Substitutions in a nanobody against a Roadblock/LAMTOR2 domain

A tyrosine on one of the target's strands stands out at this site, offering both an aromatic ring to lean against and a hydrogen bond to the binder's backbone. The target is a Roadblock/LAMTOR2 domain-containing protein from an Actinomycetota bacterium, possibly just one domain of it, and the binder is a 119-residue nanobody. All structures and outcomes here come from computation, with nothing measured by experiment.

Target sequence: MHPTPDLENVLRDLDRHVSADGWNQPPRLFALVAEDGGVSVVEQPWESNGEDVLRDLARISWPSDVTGAALSVQRILEPDHDVRLTVGALRTQEVATALRYRAHDQDAEVAIAANLAPRLERAVWDTLQG

Starting nanobody: QVQLVESGGGLVQAGGTLKLSCAASGSISNLVLMAWYRQAPGKQRELVASINLLDNTDYADSVKGRFTISKDNAENTLYLRMNSLKPEDTAVYYCKASKIRFLDFDKYWGQGTQVTVSS

Folding the sequences together gives this model.
Amino acid sequence: MHPTPDLENVLRDLDRHVSADGWNQPPRLFALVAEDGGVSVVEQPWESNGEDVLRDLARISWPSDVTGAALSVQRILEPDHDVRLTVGALRTQEVATALRYRAHDQDAEVAIAANLAPRLERAVWDTLQG
Amino acid sequence: QVQLVESGGGLVQAGGTLKLSCAASGSISNLVLMAWYRQAPGKQRELVASINLLDNTDYADSVKGRFTISKDNAENTLYLRMNSLKPEDTAVYYCKASKIRFLDFDKYWGQGTQVTVSS
Repeated sequence: MHPTPDLENVLRDLDRHVSADGWNQPPRLFALVAEDGGVSVVEQPWESNGEDVLRDLARISWPSDVTGAALSVQRILEPDHDVRLTVGALRTQEVATALRYRAHDQDAEVAIAANLAPRLERAVWDTLQG
Repeated sequence: QVQLVESGGGLVQAGGTLKLSCAASGSISNLVLMAWYRQAPGKQRELVASINLLDNTDYADSVKGRFTISKDNAENTLYLRMNSLKPEDTAVYYCKASKIRFLDFDKYWGQGTQVTVSS
């Protein structure tokens, strides 16, 4: 399943932006705000240690001018193989995940698809519902 | 739940070729990593080769240049082509797949297929 070009472009840009700061980052949270001709991204000050990400997400409430949300999180896939997941959701129920492999750490090697991380995608979308 | 079944193992002379297959019970298009591992008697299980969603591959130094990992999303099958086999390649070969669960990964293993390389 392919996300819309707008969400795909936002997640590709977000993955690139976060990845410029290297690996071993804490989770980072972003608001997506509609602007003329696109979506702008506003990073939120957010303290999460990565162990309680779902609980931390459940406490988030967005003002109505926020049209989407995104979360960047690092996880261990295999020994010596970390991944960065950049998960996004729009109020229209569109979701997607960008996946970057640390072993192939290049902007051209990022996979983007809907339903790649469906439970995490739903958790991010839920922040927009209430 | 993804079930993985390996096939294609057997007895082969040194210098020979084998092609292993790993058939998945469902779509492999959302498996974020697939890999072949092997375990010889009395040794630790070791990674042989891996392939990700974008078909990027990684190989153990001991097999680089001799083995090729590939997958076919339409047939839901992972492959390992093993050329120039050596007696030290003798092992049980296991297929592994990883899928994003939540903040973690579900990992699935096959039961293995025996490869025996005679001198």

Numbering runs sequentially along each chain, without an antibody scheme. The nanobody's three binding loops, CDR1 to CDR3, meet target strands carrying that tyrosine, Tyr101, along with neighboring loops and helices. Substituted residues always belong to the binder, and the residues they touch belong to the target. Each design is made from and compared with the reference, the best design so far, beginning with the starting nanobody.

Q: What do Asp58Tyr in CDR2 and Leu103Phe and Phe105His in CDR3 do? Asp58 hydrogen-bonds to His104, Leu103 lies against Val53, Arg75 and Leu120, and Phe105 covers Arg75, Ile76 and Leu77.

A: Computed binding goes down sharply, and no reliable pose emerges. Two added rings may crowd the interface while histidine weakens a nonpolar contact, but these effects cannot be separated.

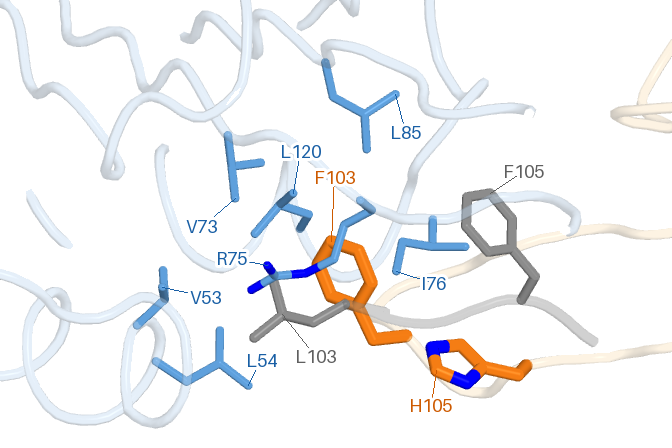
Leu103Phe and Phe105His overlaid on the earlier pose near Arg75 and Leu120, with old side chains gray, new ones orange and target residues blue. In every panel, a dashed line is a polar contact in that particular model; the text counts only contacts that most of the models share.

Q: How about Asn30Arg in CDR1, with Arg101Gly and Phe105Met in CDR3? Asn30 grazes Leu116, Arg101 sits near the likewise positive Arg119, and Phe105 covers Arg75 through Leu77.

A: Computed binding goes up, making this the reference. Arg30 hydrogen-bonds to the Ala114 backbone and rests on Asn115 and Leu116. Gly101 has no lasting contact, and Met105 keeps only Leu77. Relief of charge repulsion and arginine's longer reach plausibly outweigh the lost packing.

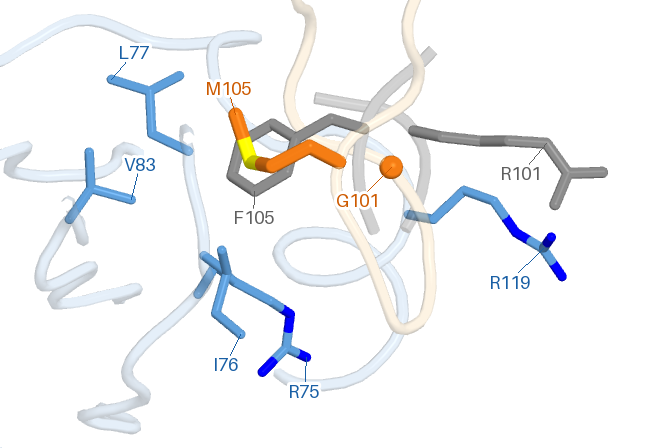
Phe105Met and Arg101Gly with target Arg75, Leu77 and Arg119.

Q: What follows from Gly101Arg, Phe102Leu and Met105Phe in CDR3? Gly101 is free of steady contacts, Phe102 meets Leu54 and Arg119 and bonds through its backbone to Arg75, and Met105 touches Leu77.

A: Computed binding goes down. Phe105 regains broad packing, now including Val83, while Leu102 keeps its side-chain partners but loses the hydrogen bond. Arg101 again faces Arg119, so repulsion is a likely contributor.

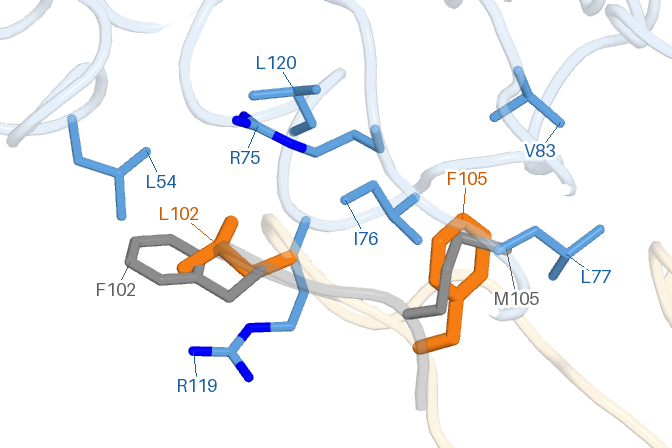
Phe102Leu and Met105Phe near target Leu54, Leu77 and Arg119.

Q: Suppose the design carries Arg30Ile, Leu103Trp and Asp104Ile? Arg30 holds the Ala114 to Leu116 loop, Leu103 touches Leu54 and bonds through its backbone to Arg75, and Asp104 in CDR3 brushes Arg75.

A: There is a large drop in computed binding. Ile30 loses the hydrogen bond and hardly reaches the loop. Trp103 keeps its backbone bond but lies against acidic Asp52, and Ile104 only skims Arg75. Trading polar groups for greasy bulk may suit these polar surroundings poorly.

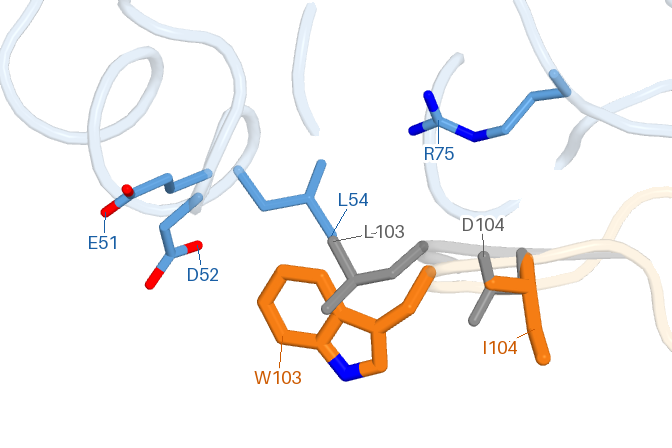
Leu103Trp and Asp104Ile beside target Asp52, Leu54 and Arg75.

Q: What happens with Asn52Arg and Leu54Arg in CDR2, plus Phe102Leu? Asn52 leans on Tyr101, the binder's Leu54 covers Glu109, Val110 and Ala111, and Phe102 meets the target's Leu54 and Arg119.

A: Computed binding goes down steeply. Arg52 adds a hydrogen bond to His104, Arg54 bonds to the Ala108 and Val110 backbones, and Leu102 keeps the old contacts. The new bonds may not repay the cost of stripping water from two charged groups.

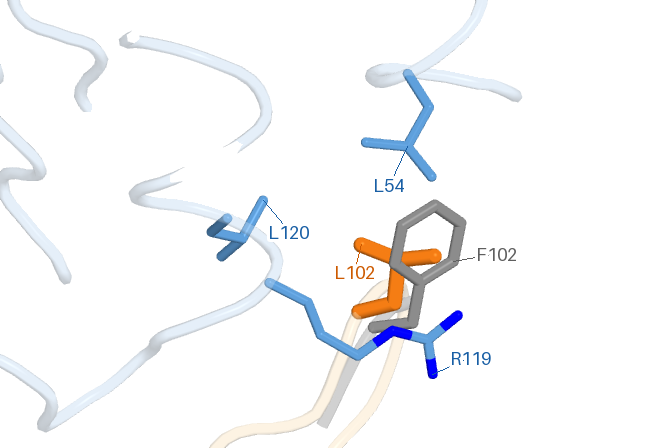
Phe102Leu with target Leu54, Arg119 and Leu120.

Q: And Val32Ile in CDR1, with Phe102Leu and Asp104Pro? Val32 rests on Leu99 and bonds through its backbone to Tyr101, Phe102 meets Leu54 and Arg119, and Asp104 brushes Arg75.

A: Computed binding goes far down, leaving no trustworthy pose. Proline restricts the backbone and could distort CDR3 beside its bonds to Arg75, though this design does not isolate it.

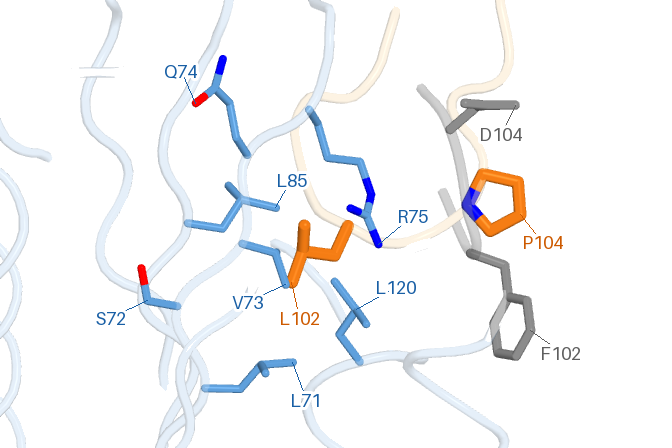
Phe102Leu and Asp104Pro overlaid on the earlier pose near target Arg75, Leu85 and Leu120.

Q: What comes of Leu54Gly and Asn56Thr in CDR2, with Asp104Ser? The binder's Leu54 covers Glu109 through Ala111, Asn56 touches His104, and Asp104 brushes Arg75.

A: The design sends computed binding sharply down. The pose shifts, and neither Gly54 nor Ser104 holds a contact, although Thr56 touches His104 and hydrogen-bonds to Glu109. Losing the leucine probably removes a support, and losing the aspartate may also matter.

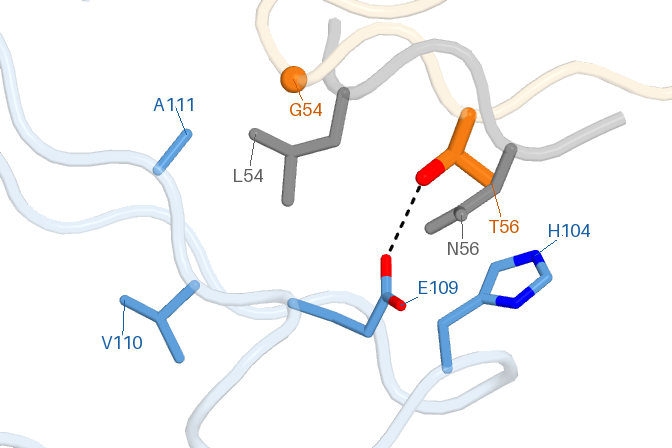
Asn56Thr and Leu54Gly facing target His104, Glu109 and Ala111.

Q: How do Arg30Phe, Ile100Val and Phe102Leu fare? Arg30 holds the Ala114 to Leu116 loop, Ile100 in CDR3 nestles against Leu85, Leu116 and Ala117, and Phe102 meets Leu54 and Arg119.

A: Computed binding is about unchanged, and the reference stays. Phe30 touches only Asn115, while Val100 and Leu102 keep their side-chain partners. Smaller nonpolar residues seem adequate at those two positions, and the hydrogen bond from Arg30 appears dispensable in this combination.

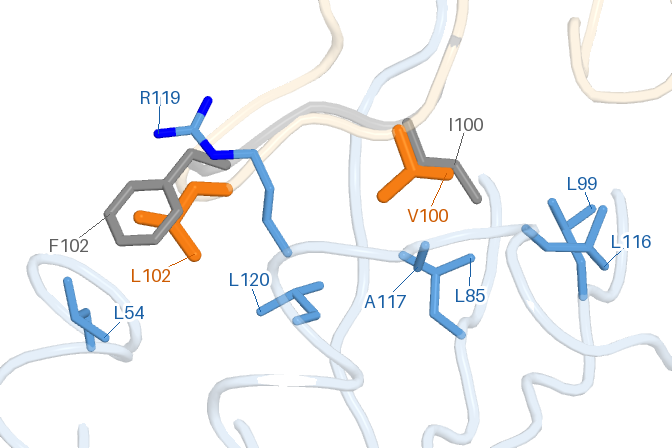
Ile100Val and Phe102Leu among target Leu54, Leu85, Leu116 and Arg119.

Q: What about Asn52Ser and Leu53Val in CDR2, with Phe102Tyr? Asn52 leans on Tyr101, Leu53 touches Leu116 and bonds through its backbone to Tyr101, and Phe102 meets Leu54 and Arg119.

A: Here computed binding goes down. Ser52 and Val53 of the binder both touch Tyr101, but the shorter valine misses Leu116. Tyr102 keeps its packing without the backbone bond to Arg75. Thinner cover over the target's Leu116 is one possible cause.

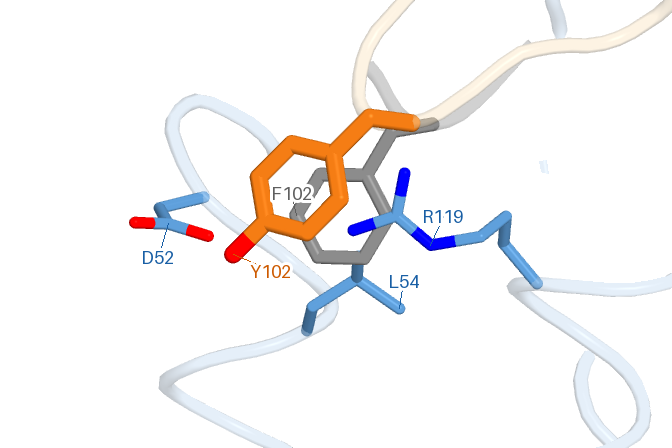
Phe102Tyr near target Asp52, Leu54 and Arg119.

Q: What does Val32Thr do alone? Val32 rests on Leu99 and bonds through its backbone to Tyr101.

A: It brings computed binding down. Thr32 keeps the bond and touches Leu77, Leu99 and Tyr101, but the binder's Arg30, Leu53 and Ile100 all lose their packing against Leu116. Threonine has nearly valine's shape, which suggests that its hydroxyl is unwelcome among these leucines.

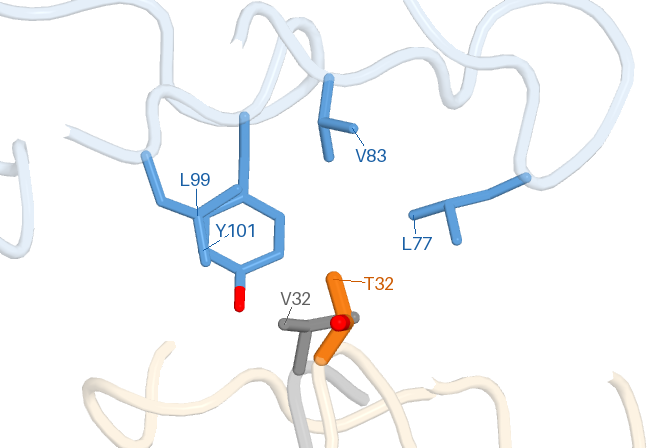
Val32Thr with target Leu77, Leu99 and Tyr101.

Q: What is the effect of Val32Ile, Asp58Glu and Phe102Leu? Val32 rests on Leu99, Asp58 hydrogen-bonds to His104, and Phe102 meets Leu54 and Arg119.

A: Computed binding goes up, and all three pass into the new reference. Ile32 keeps Leu99 and the backbone bond to Tyr101 while reaching Leu77. Glu58 only skims His81, Ala103 and His104, and Leu102 keeps its side-chain partners. Fuller nonpolar packing by Ile32 is a plausible source of the gain. Since Ile32 and Leu102 also accompanied Asp104Pro, suspicion for that earlier drop falls on the proline.

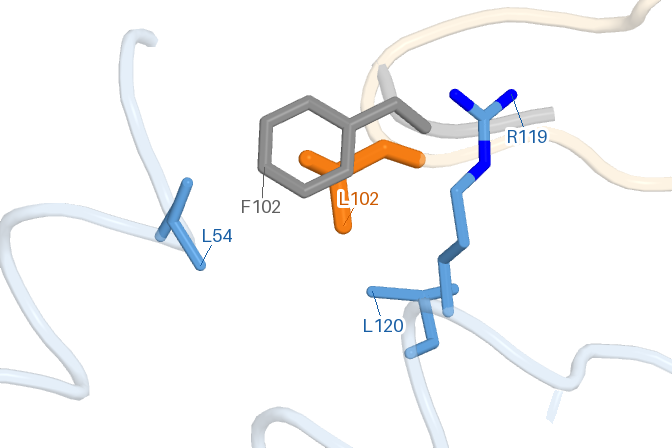
Phe102Leu beside target Leu54, Arg119 and Leu120.

Q: Where do Ile32Thr and Leu33Phe in CDR1 lead, together with Gly101Pro? Ile32 touches Leu77 and Leu99, Leu33 touches Leu77, and Gly101 grazes Arg119 and Leu120.

A: Computed binding goes down heavily, with no dependable pose. Threonine at 32 was already unfavorable alone, and a ring crowding Leu77 or a stiffened CDR3 could add to the cost.

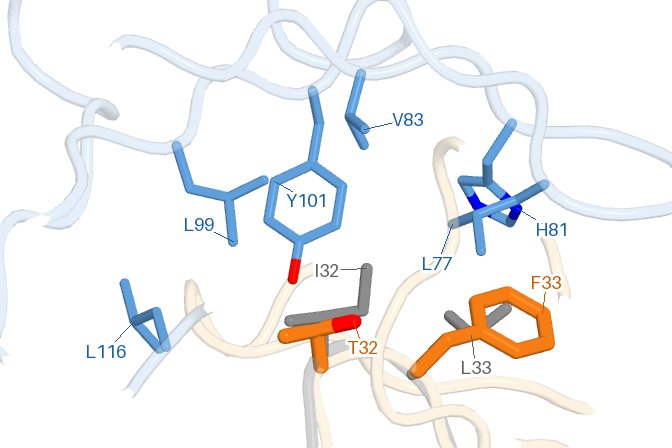
Ile32Thr and Leu33Phe overlaid on the earlier pose near target Leu77, Leu99 and Tyr101.

Q: What if the substitutions are Leu54Met, Leu102Ala and Leu103Ile? The binder's Leu54 touches Glu109 and Ala111, Leu102 meets the target's Leu54 and Arg119, and Leu103 bonds through its backbone to Arg75.

A: Down goes computed binding. Met54 keeps both partners, and Ile103 keeps its bond while touching Asp52 and Leu54. Ala102 gains a backbone bond to Arg75 but no longer reaches the target's Leu54, so it may be too small. The binder's Leu53 also loses Leu116.

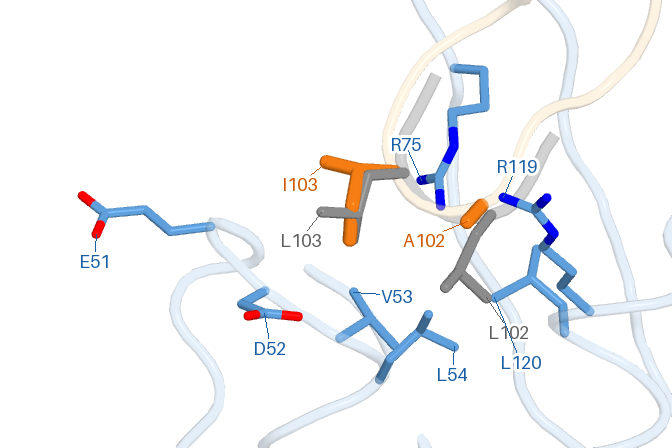
Leu102Ala and Leu103Ile near target Asp52, Leu54, Arg75 and Arg119.

Q: How does the design respond to Leu33Asn, Leu53Trp and Met105Gln? Leu33 and Met105 both lie on Leu77, while Leu53 touches Leu116 and bonds to Tyr101.

A: Computed binding goes down by a wide margin, and the pose cannot be placed with confidence. Two polar amides replace the nonpolar cover of the target's Leu77, and tryptophan may not fit at 53. Either could be responsible.

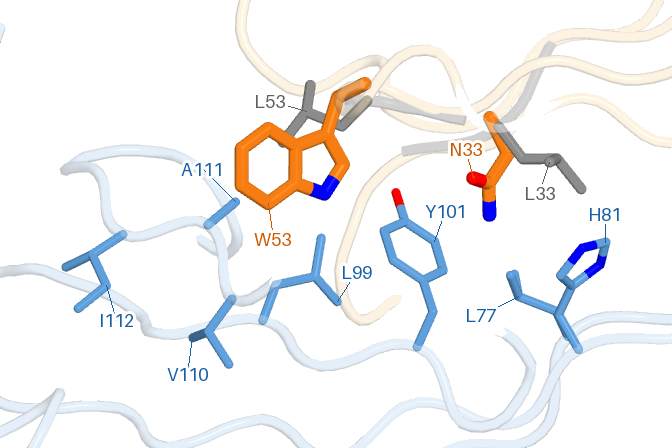
Leu53Trp and Leu33Asn overlaid on the earlier pose near target Leu77, Tyr101 and Ala111.

Q: What does Asn56Thr do by itself? Asn56 touches His104 and hydrogen-bonds to Glu109.

A: Computed binding holds about level, so asparagine stays. Thr56 makes the same contacts, and the binder's Glu58 now bonds to His104. Either small polar residue seems to serve, which points to the other substitutions in the earlier design containing Thr56.

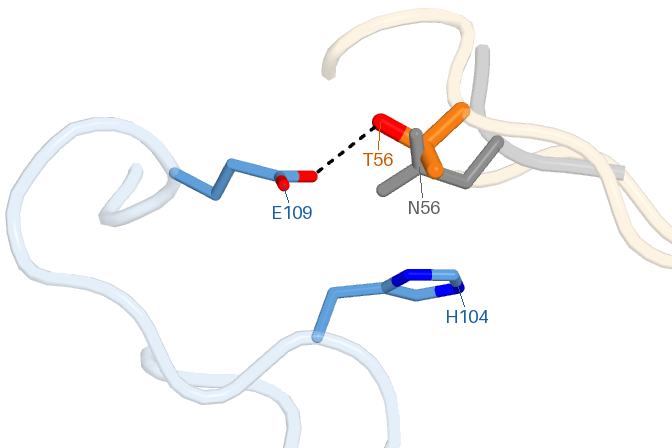
Asn56Thr with target His104 and Glu109.

Q: And Lys107Tyr in CDR3? Lys107 makes only glancing contact with Glu78.

A: With this substitution computed binding goes up, and the design becomes the reference. Tyr107 lies against Glu78 and hydrogen-bonds to its backbone, while the binder's Glu58 bonds to His104. A firm ring probably suits this loop better than a flexible lysine, despite lysine's complementary charge.

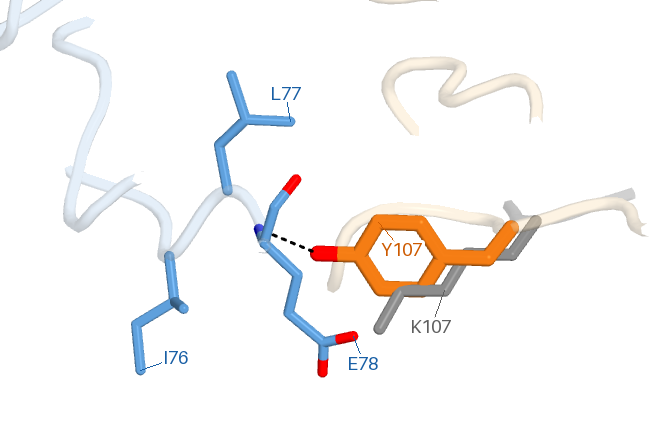
Lys107Tyr beside target Ile76, Leu77 and Glu78.

Q: What results from Leu54Thr, Gly101Gln and Tyr107Leu? The binder's Leu54 touches Glu109 and Ala111, Gly101 grazes Arg119 and Leu120, and Tyr107 holds Glu78.

A: Computed binding goes down markedly. Thr54 trades packing for a hydrogen bond to Glu109, Gln101 hardly touches Arg119, and Leu107 has no stable contact. The binder's Leu53 also loses Leu116. Weakening both the CDR2 packing and the hold on Glu78 likely explains the size of the drop.

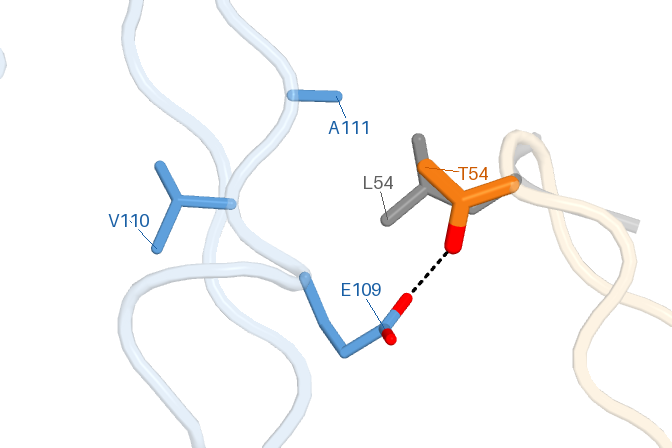
Leu54Thr facing target Glu109, Val110 and Ala111.

Q: What does Leu102Phe do alone? Leu102 meets the target's Leu54 and Arg119.

A: Computed binding scarcely moves, and leucine is retained. Phe102 touches the same pair. The two seem interchangeable here, suggesting that the gains and losses accompanying Phe102Leu came mainly from other substitutions.

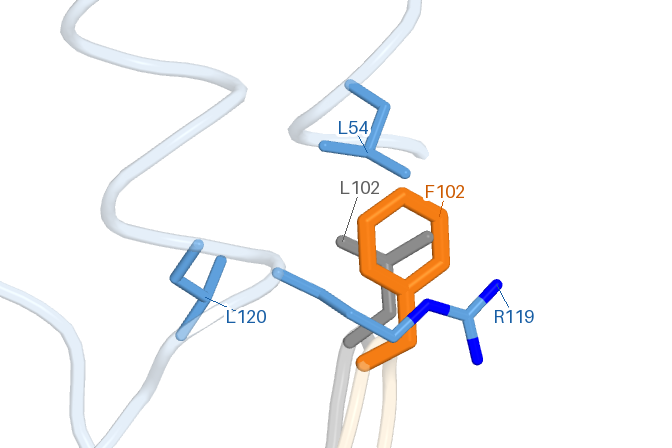
Leu102Phe with target Leu54, Arg119 and Leu120.

The best design overall carries Asn30Arg, Val32Ile, Asp58Glu, Arg101Gly, Phe102Leu, Phe105Met and Lys107Tyr. Its computed binding is far above that of the starting nanobody, and its interface is predicted with confidence.

Final nanobody: QVQLVESGGGLVQAGGTLKLSCAASGSISRLILMAWYRQAPGKQRELVASINLLDNTEYADSVKGRFTISKDNAENTLYLRMNSLKPEDTAVYYCKASKIGLLDMDYYWGQGTQVTVSS

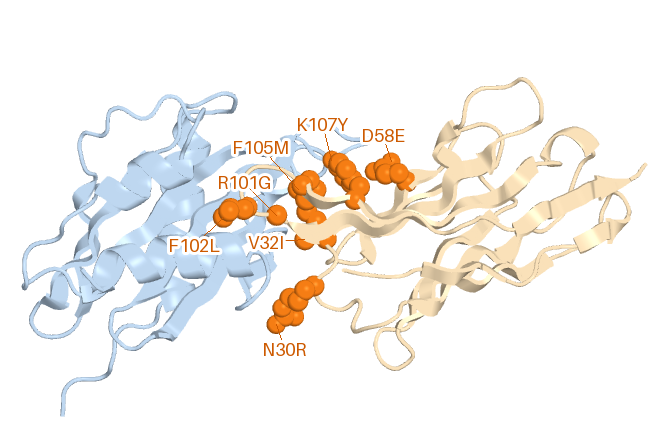
The final complex, with the target pale blue, the binder pale orange and side chains that differ from the start as orange spheres.

The predictions favor nonpolar cover for the target's leucines: binder Ile32, Leu33 and Met105 around Leu77 and Leu99, and Leu53 and Ile100 around Leu116. They favor leucine at binder position 54, against Ala111, and either leucine or phenylalanine at 102, against the target's Leu54. Backbone hydrogen bonds run from binder positions 32 and 53 to Tyr101 and from 103 to Arg75.

Around this core, the favored design places Tyr107 on Glu78, Arg30 at the Ala114 backbone, a small polar residue at 56 beside Glu109, and Glu58 at His104. The binder's Lys96 and Asp106 form salt bridges with Glu78 and Arg119, though neither was varied.

The predictions argue most directly against threonine at binder position 32. With less certainty, because substitutions came in groups, they also discourage a positive charge at 101 near Arg119, proline in CDR3, replacing Asp104, large rings at 33, 53 or 103, polar residues over the target's Leu77, and small or charged residues at 54.